Nanobody design review: a YbjN domain-containing protein from Corynebacterium

Target sequence, possibly one domain of the full protein: MPELNAVTYARVKDALASVDVELEDIDFPDVGHARLNNIDTFIAVLDNQSVIVRAEYPLESLEGPWFAACNHFNARLHGVKAVVATSGDTHGLRTESEFPVSAYMSDAQLQESLEIRIDLVLAGMKALQDLGKK

Starting nanobody (VHH): QVQLQESGGGLVQPGGSLRLSCAASGTYFDLPSAGWYRQAPGKERELVASIFMEIYTNYAESVEGRFTISRDNVKNTLYLQMNSLKPEDTAMYYCRDLVTKSWGQGTQVTVSS

A model of the two together, with the target as the first chain:
Amino acid sequence: MPELNAVTYARVKDALASVDVELEDIDFPDVGHARLNNIDTFIAVLDNQSVIVRAEYPLESLEGPWFAACNHFNARLHGVKAVVATSGDTHGLRTESEFPVSAYMSDAQLQESLEIRIDLVLAGMKALQDLGKK
Amino acid sequence: QVQLQESGGGLVQPGGSLRLSCAASGTYFDLPSAGWYRQAPGKERELVASIFMEIYTNYAESVEGRFTISRDNVKNTLYLQMNSLKPEDTAMYYCRDLVTKSWGQGTQVTVSS
């Protein structure tokens, strides 16, 4: 039977390194960054409760159907959310997914959960980018 | 290329308070992960506080309970509220974007009796 262990940031890094995704540490505990498919992607282990996968992509302007695209996305997809995020005069698209880890996981469960959530946020981001090009 | 500009430093008595600001520009929309650092004369630059996803915070042990990092997404500005200041808090304070690794110019904080 596979052994269930606490999910730590070190295990997350190891799981991603095994598929050639190298997380770069930032000066915040248990958070890593990688640029995947030219999209800034963050993975955070929040205490012993959850793992968050977030992708962000800058927008030059709010011209386009971005709010409506995100609303349509959120109405149709499960396990991932999309928003237009703003800060001052700057804007971006954000997709995000989270999974709980308080019940521990095997290596296989952790690997699969990370791959699913990364795929969701990146594929979601691609879909949003394509909608803005139309 | 994010550009960062700190302000709010100055001379203050021990026990006093200051609020530092870091205005960000030239980035795509915000500072998704940002931090405040300080450097005293003859010492290495050290992390004071960092923030992730606008609400998750981390503090150096020496300032925990006295300093508060926060941000205002409307103004795209990072803050450091510094209370109960001590002479050992005297340093040049810098903000930094933790993703691009960009630094601000710094603002001097001097705590002296």

The site is a stretch of the target's strands and adjoining loops. It includes a hydrophobic patch (Phe28, Val31, Phe42, Ala44, Leu46, Ile52), an acidic loop residue (Asp27), a group of mixed charges (Arg54, Glu56, Arg94), and a turn around Ser87 and Gly88. The starting binder reaches it with all three CDRs and several framework residues. Numbering runs sequentially along each chain, without an antibody scheme. All structures and binding effects here come from computation, and none has been measured. Each round makes one or two substitutions in the parent, the best design up to that point.

Round 1. Against the parent, I51A+T57D is predicted to leave a much poorer binder. Ile51 and Thr57, both in the binder's CDR2, only graze target Phe28, yet the variant has no reliable placement on the target. Such slight contacts do not explain the loss. Shrinking Ile51 may remove support from beneath the loop, or Asp57 may bring unwelcome charge toward an acidic target, but the effects cannot be separated. The starting design remains the parent.

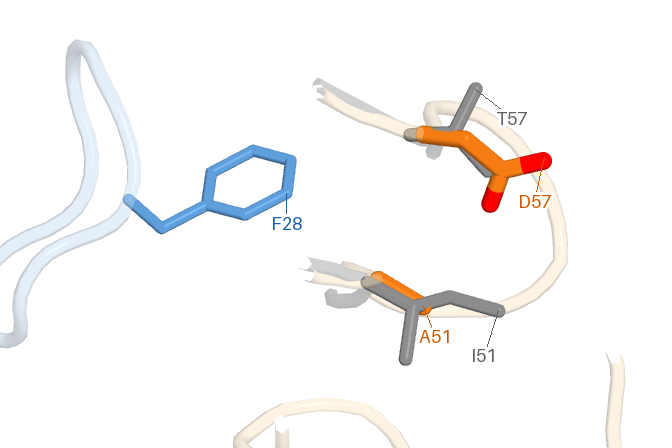
I51A+T57D near target Phe28, with old side chains in gray, new ones in orange and target residues in blue. Dashes in these pictures mark polar contacts in a single prediction; the text goes by what most predictions agree on, which may be fewer bonds.

Round 2. Adding S50H to the binder should make binding weaker. The binder's Ser50, at the start of CDR2, hydrogen-bonds to the backbone of target Asp27. With histidine there, no dependable binding position emerges. A backbone partner requires close approach, which a small hydroxyl probably manages better than a ring. Ser50 stays.

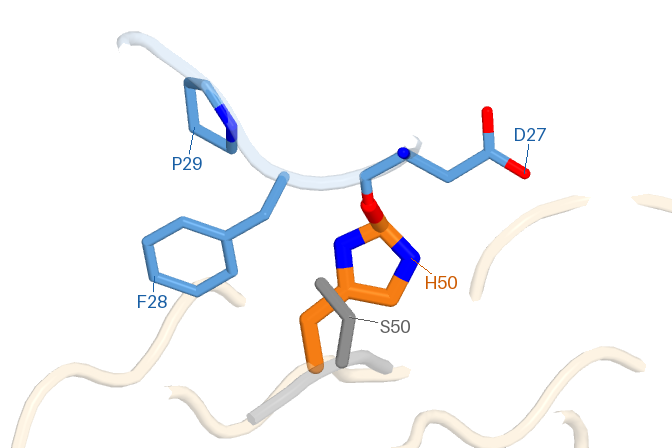
S50H beside target Asp27, Phe28 and Pro29.

Round 3. With N58M in place, predicted binding falls. Asn58, at the far end of the binder's CDR2, lies against target Phe28 and Pro29, while the methionine variant cannot be placed with confidence. Those neighbors are nonpolar, but a flexible hydrophobic chain is apparently not enough to suit them. The substitution is dropped.

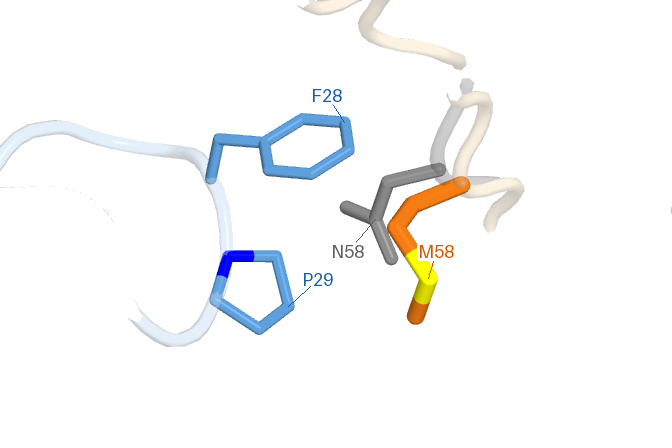
N58M beside target Phe28 and Pro29.

Round 4. T27G is predicted to leave the binder about as good as the parent. Position 27 in the binder's CDR1 makes only glancing contact with target Thr90, whether it is threonine or glycine. Elsewhere, binder framework Leu47 comes to rest against target Asp27, with no evident benefit. The threonine side chain seems to contribute little, and the parent is unchanged.

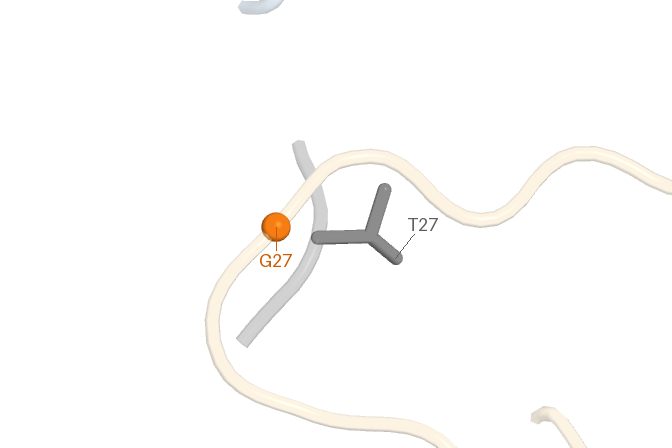
T27G, with no target residue close enough to be drawn.

Round 5. Adding D30L+S33A should make binding tighter. In the binder's CDR1, Asp30 touches target Ser87 and forms a salt bridge with target Arg94, but it also sits near the like charge of target Glu56. Leu30 has no persistent target contact, so both the attraction and the repulsion disappear. Binder position 33 just brushes target Ile26 before and after. Relief of the repulsion may outweigh the lost bridge, or alanine may suit the loop better; this round cannot apportion the credit. Both substitutions enter the new parent.

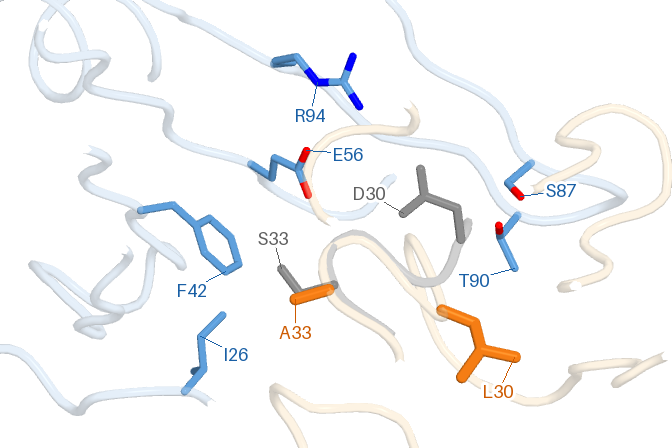
D30L+S33A with target Ile26, Phe42, Glu56, Ser87, Thr90 and Arg94.

Round 6. With E54G+N58Y in place, predicted binding stays about level. Glu54 in the binder's CDR2 has only marginal contact with target Arg94, and glycine makes no steady contact. Binder Tyr58 covers target Phe28 and Pro29, as asparagine does. Its flat ring may fit there where methionine does not, although the two substitutions could also be offsetting each other. Neither is carried forward.

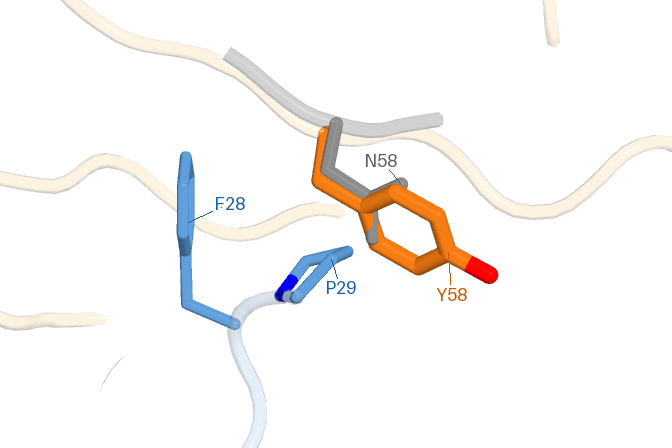
N58Y beside target Phe28 and Pro29.

Round 7. Against the parent, F52D is predicted to give a far poorer binder. Phe52 of the binder's CDR2 sits in the hydrophobic patch, against target Phe28, Val31, Phe42 and Ala44. The aspartate variant has no convincing bound arrangement. The likely cost is twofold: the ring's packing is gone, and a carboxylate would have to shed its water among side chains that cannot compensate it. Phe52 stays.

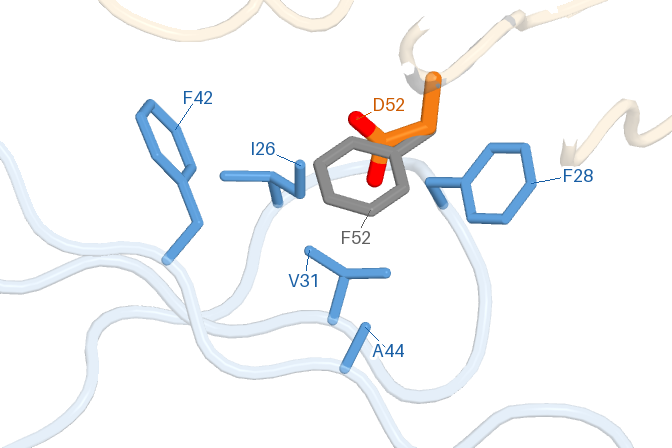
F52D, with the variant laid onto the earlier design's pose, among target Ile26, Phe28, Val31, Phe42 and Ala44.

Round 8. Adding Y28I+M53R should make binding much weaker. Tyr28 of the binder's CDR1 spreads across target Glu56, Tyr57, Pro58, His91 and Gly92, while binder Met53 in CDR2 lies on target Ile52 and Arg54. How the variant would sit is uncertain. Isoleucine lacks the ring's reach, and arginine would bring positive charge toward target Arg54, so either could be responsible. The pair is discarded.

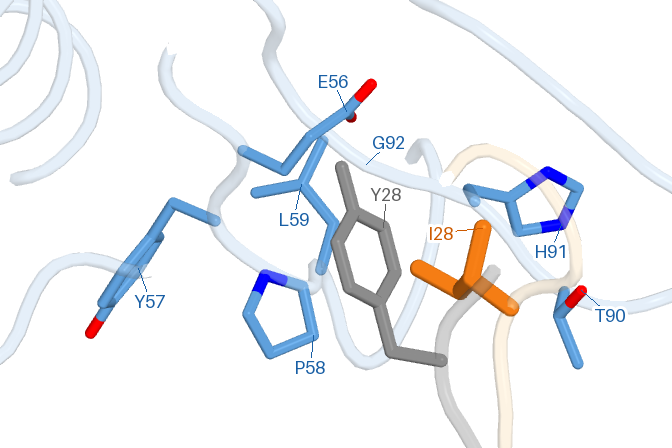
Y28I among target Glu56, Tyr57, Pro58, Thr90, His91 and Gly92.

Round 9. With M53K in place, predicted binding falls sharply. The binder's Lys53 still lies along target Arg54 and gains a salt bridge with target Glu96. However, it gives up methionine's contact with target Ile52 and puts a positive charge beside that arginine. The new bridge apparently cannot repay those costs, which suggests that Arg53 could be a liability in round 8 too. Met53 stays.

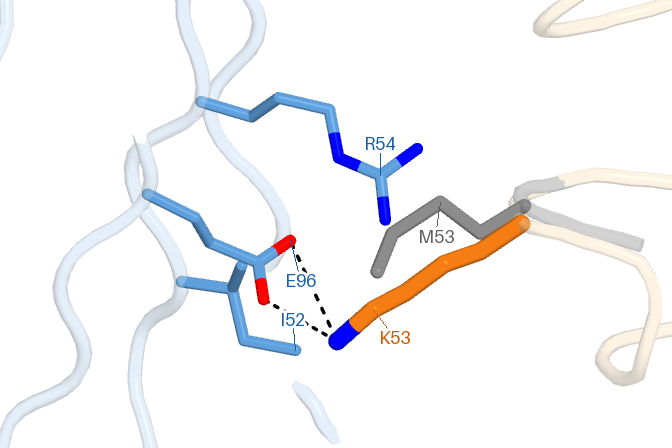
M53K with target Ile52, Arg54 and Glu96.

Round 10. P32V is predicted to leave a much better binder than the parent. Pro32 in the binder's CDR1 rests on target Phe42; valine keeps that contact and also reaches target Glu56. In the same loop, binder Tyr28 gains target Ala85 and Thr90, and binder Phe29 gains target Asp40, although Val99 in CDR3 loses target His33. Removing proline's backbone constraint plausibly lets CDR1 settle more fully onto the target. This variant becomes the parent.

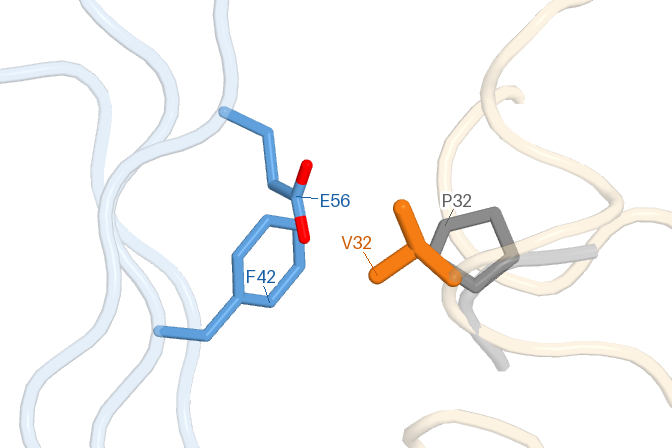
P32V beside target Phe42 and Glu56.

Round 11. Adding F52W should make binding weaker. In this parent, binder Phe52 touches target Ile26, Phe28, Val31, Phe42 and Ala44. Tryptophan loses Ile26 and Phe42 from that set, and binder Tyr28 slips off target Thr90. The larger ring thus engages less of the patch. Together with round 7, this suggests a site that needs both nonpolar character and a particular size. Phenylalanine is kept.

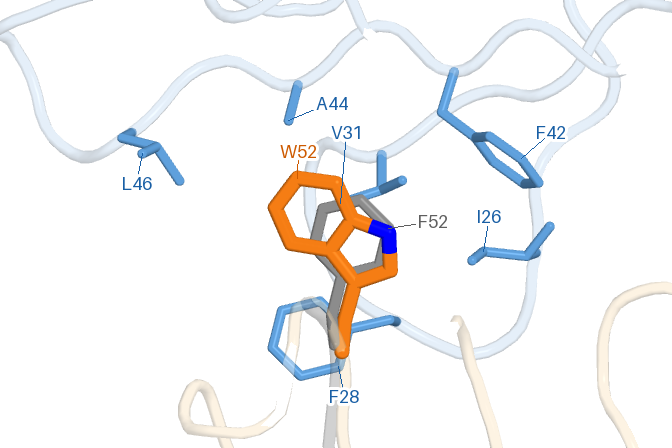
F52W among target Ile26, Phe28, Val31, Phe42, Ala44 and Leu46.

Round 12. With A33S in place, predicted binding falls. This reverses one substitution from round 5. The binder's Ala33 skims target Ile26, whereas serine skims both Ile26 and Phe28, and binder Tyr28 again loses target Thr90. A hydroxyl may be less comfortable than a methyl at this nonpolar edge. Alanine therefore earns its place in the current parent, though the separate effect of D30L remains unknown.

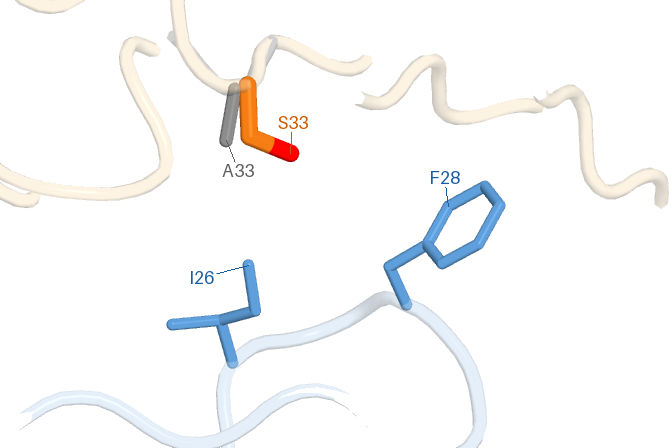
A33S beside target Ile26 and Phe28.

Round 13. Against the parent, Y28T+Y56A is predicted to leave a much poorer binder. Binder Tyr28 hydrogen-bonds to target Glu56 and also lies against Pro58, Ala85, Thr90, His91 and Gly92; threonine retains only Thr90. In CDR2, binder Tyr56 touches target Phe28 and Leu46, and alanine retains only Phe28. Binder Phe29 and Met53 also lose target Pro58 and Ile52, respectively. Binder Leu31 gains target Thr86, and binder Glu54 pairs with target Arg54 while approaching the like charge of target Glu96. Lost aromatic surface probably dominates, but neither tyrosine's share is isolated. Both tyrosines stay.

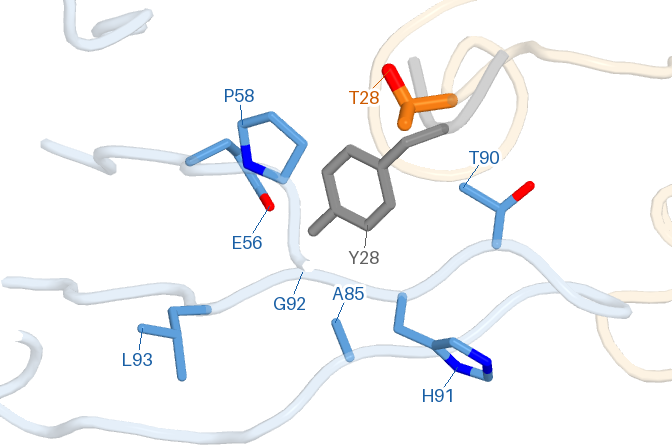
Y28T among target Glu56, Pro58, Ala85, Thr90, His91 and Gly92.

Round 14. Adding E54M should make binding much weaker. Binder Glu54 is at the limit of contact with target Arg94, and methionine finds no lasting partner, while binder framework Asn73 gains a backbone hydrogen bond to target Ser87. These small changes do not explain so large a drop. Glycine here is tolerated alongside N58Y in an earlier parent, so loss of the charge may not be the whole reason. Glu54 is kept.

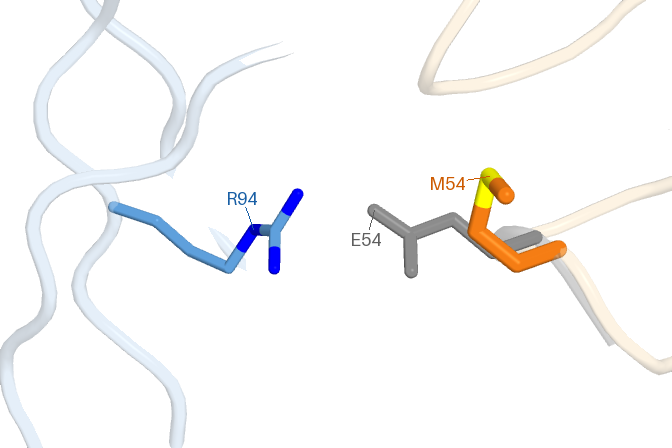
E54M near target Arg94.

Round 15. With L98I in place, predicted binding rises. Leu98 in the binder's CDR3 lies against target Asp27. Isoleucine holds that contact and adds target Ile26. The two side chains are the same size, so the gain probably comes from shape, with the earlier branch point presenting nonpolar surface to Ile26. The substitution joins the parent.

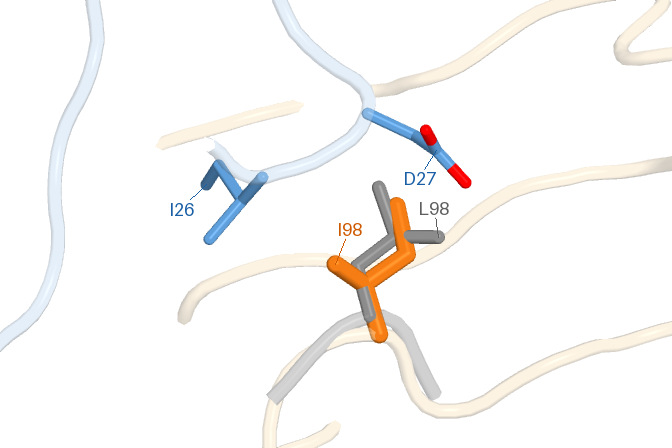
L98I beside target Ile26 and Asp27.

Round 16. I98V is predicted to leave a poorer binder than the parent. Valine at this CDR3 position keeps target Ile26 but no longer reaches target Asp27. Binder Leu31 gains target Ala85, while binder Glu54 loses the salt bridge it makes with target Arg94 in this parent. Valine seems to have suitable branching but too little length, since only isoleucine, among the residues tried, spans both target neighbors. Ile98 stays.

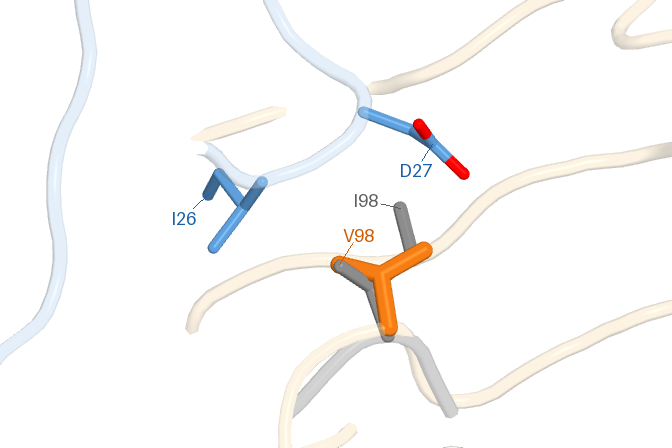
I98V beside target Ile26 and Asp27.

The best design is the one from round 15, carrying D30L+P32V+S33A+L98I. It is predicted to bind far better than the starting nanobody, and its interface is modelled with confidence.

Final sequence: QVQLQESGGGLVQPGGSLRLSCAASGTYFLLVAAGWYRQAPGKERELVASIFMEIYTNYAESVEGRFTISRDNVKNTLYLQMNSLKPEDTAMYYCRDIVTKSWGQGTQVTVSS

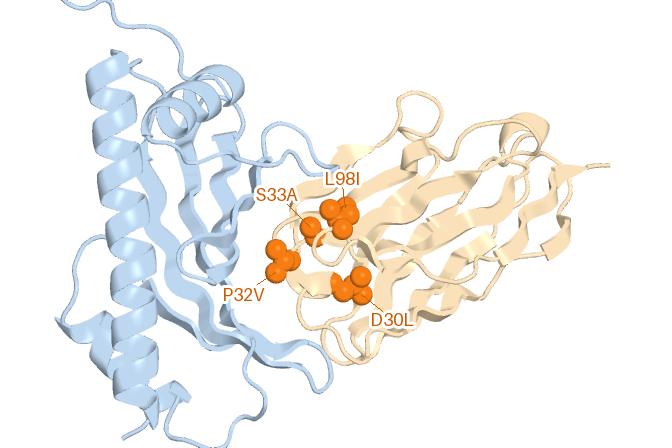
The whole final complex, with the target in pale blue, the binder in pale orange and the side chains that differ from the start as orange spheres.

For this target, the predictions favor a nonpolar center fitted by shape. The binder's Phe52 fills the hydrophobic patch, with Tyr56 nearby on target Phe28 and Leu46, and uncharged Met53 on target Ile52 and Arg54. In CDR1 they favor valine over proline at 32 and alanine over serine at 33. Binder Tyr28 makes broad contact and hydrogen-bonds to target Glu56, though it is only ever replaced alongside another residue. In CDR3, Ile98 is preferred for bridging target Ile26 and Asp27.

Polar contacts surround that center. Target Asp27 is held by the binder's small Ser50 and by Tyr37 and Arg96, while binder Glu54 pairs with target Arg94. Binder framework Arg71, Asn73 and Asn76 engage target Ser87 and Gly88, and binder Lys101 pairs with target Glu24. Of these binder residues, only Ser50 and Glu54 are tested by substitution.

On the binder, the predictions argue against aspartate or tryptophan at 52, positive charge at 53, histidine at 50, methionine at 54 or 58, a shorter side chain at 98, and the I51A+T57D pair. They favor keeping the existing aromatics and refining nearby hydrophobic shapes, and they give little reason to pursue a salt bridge that brings a like charge along with it.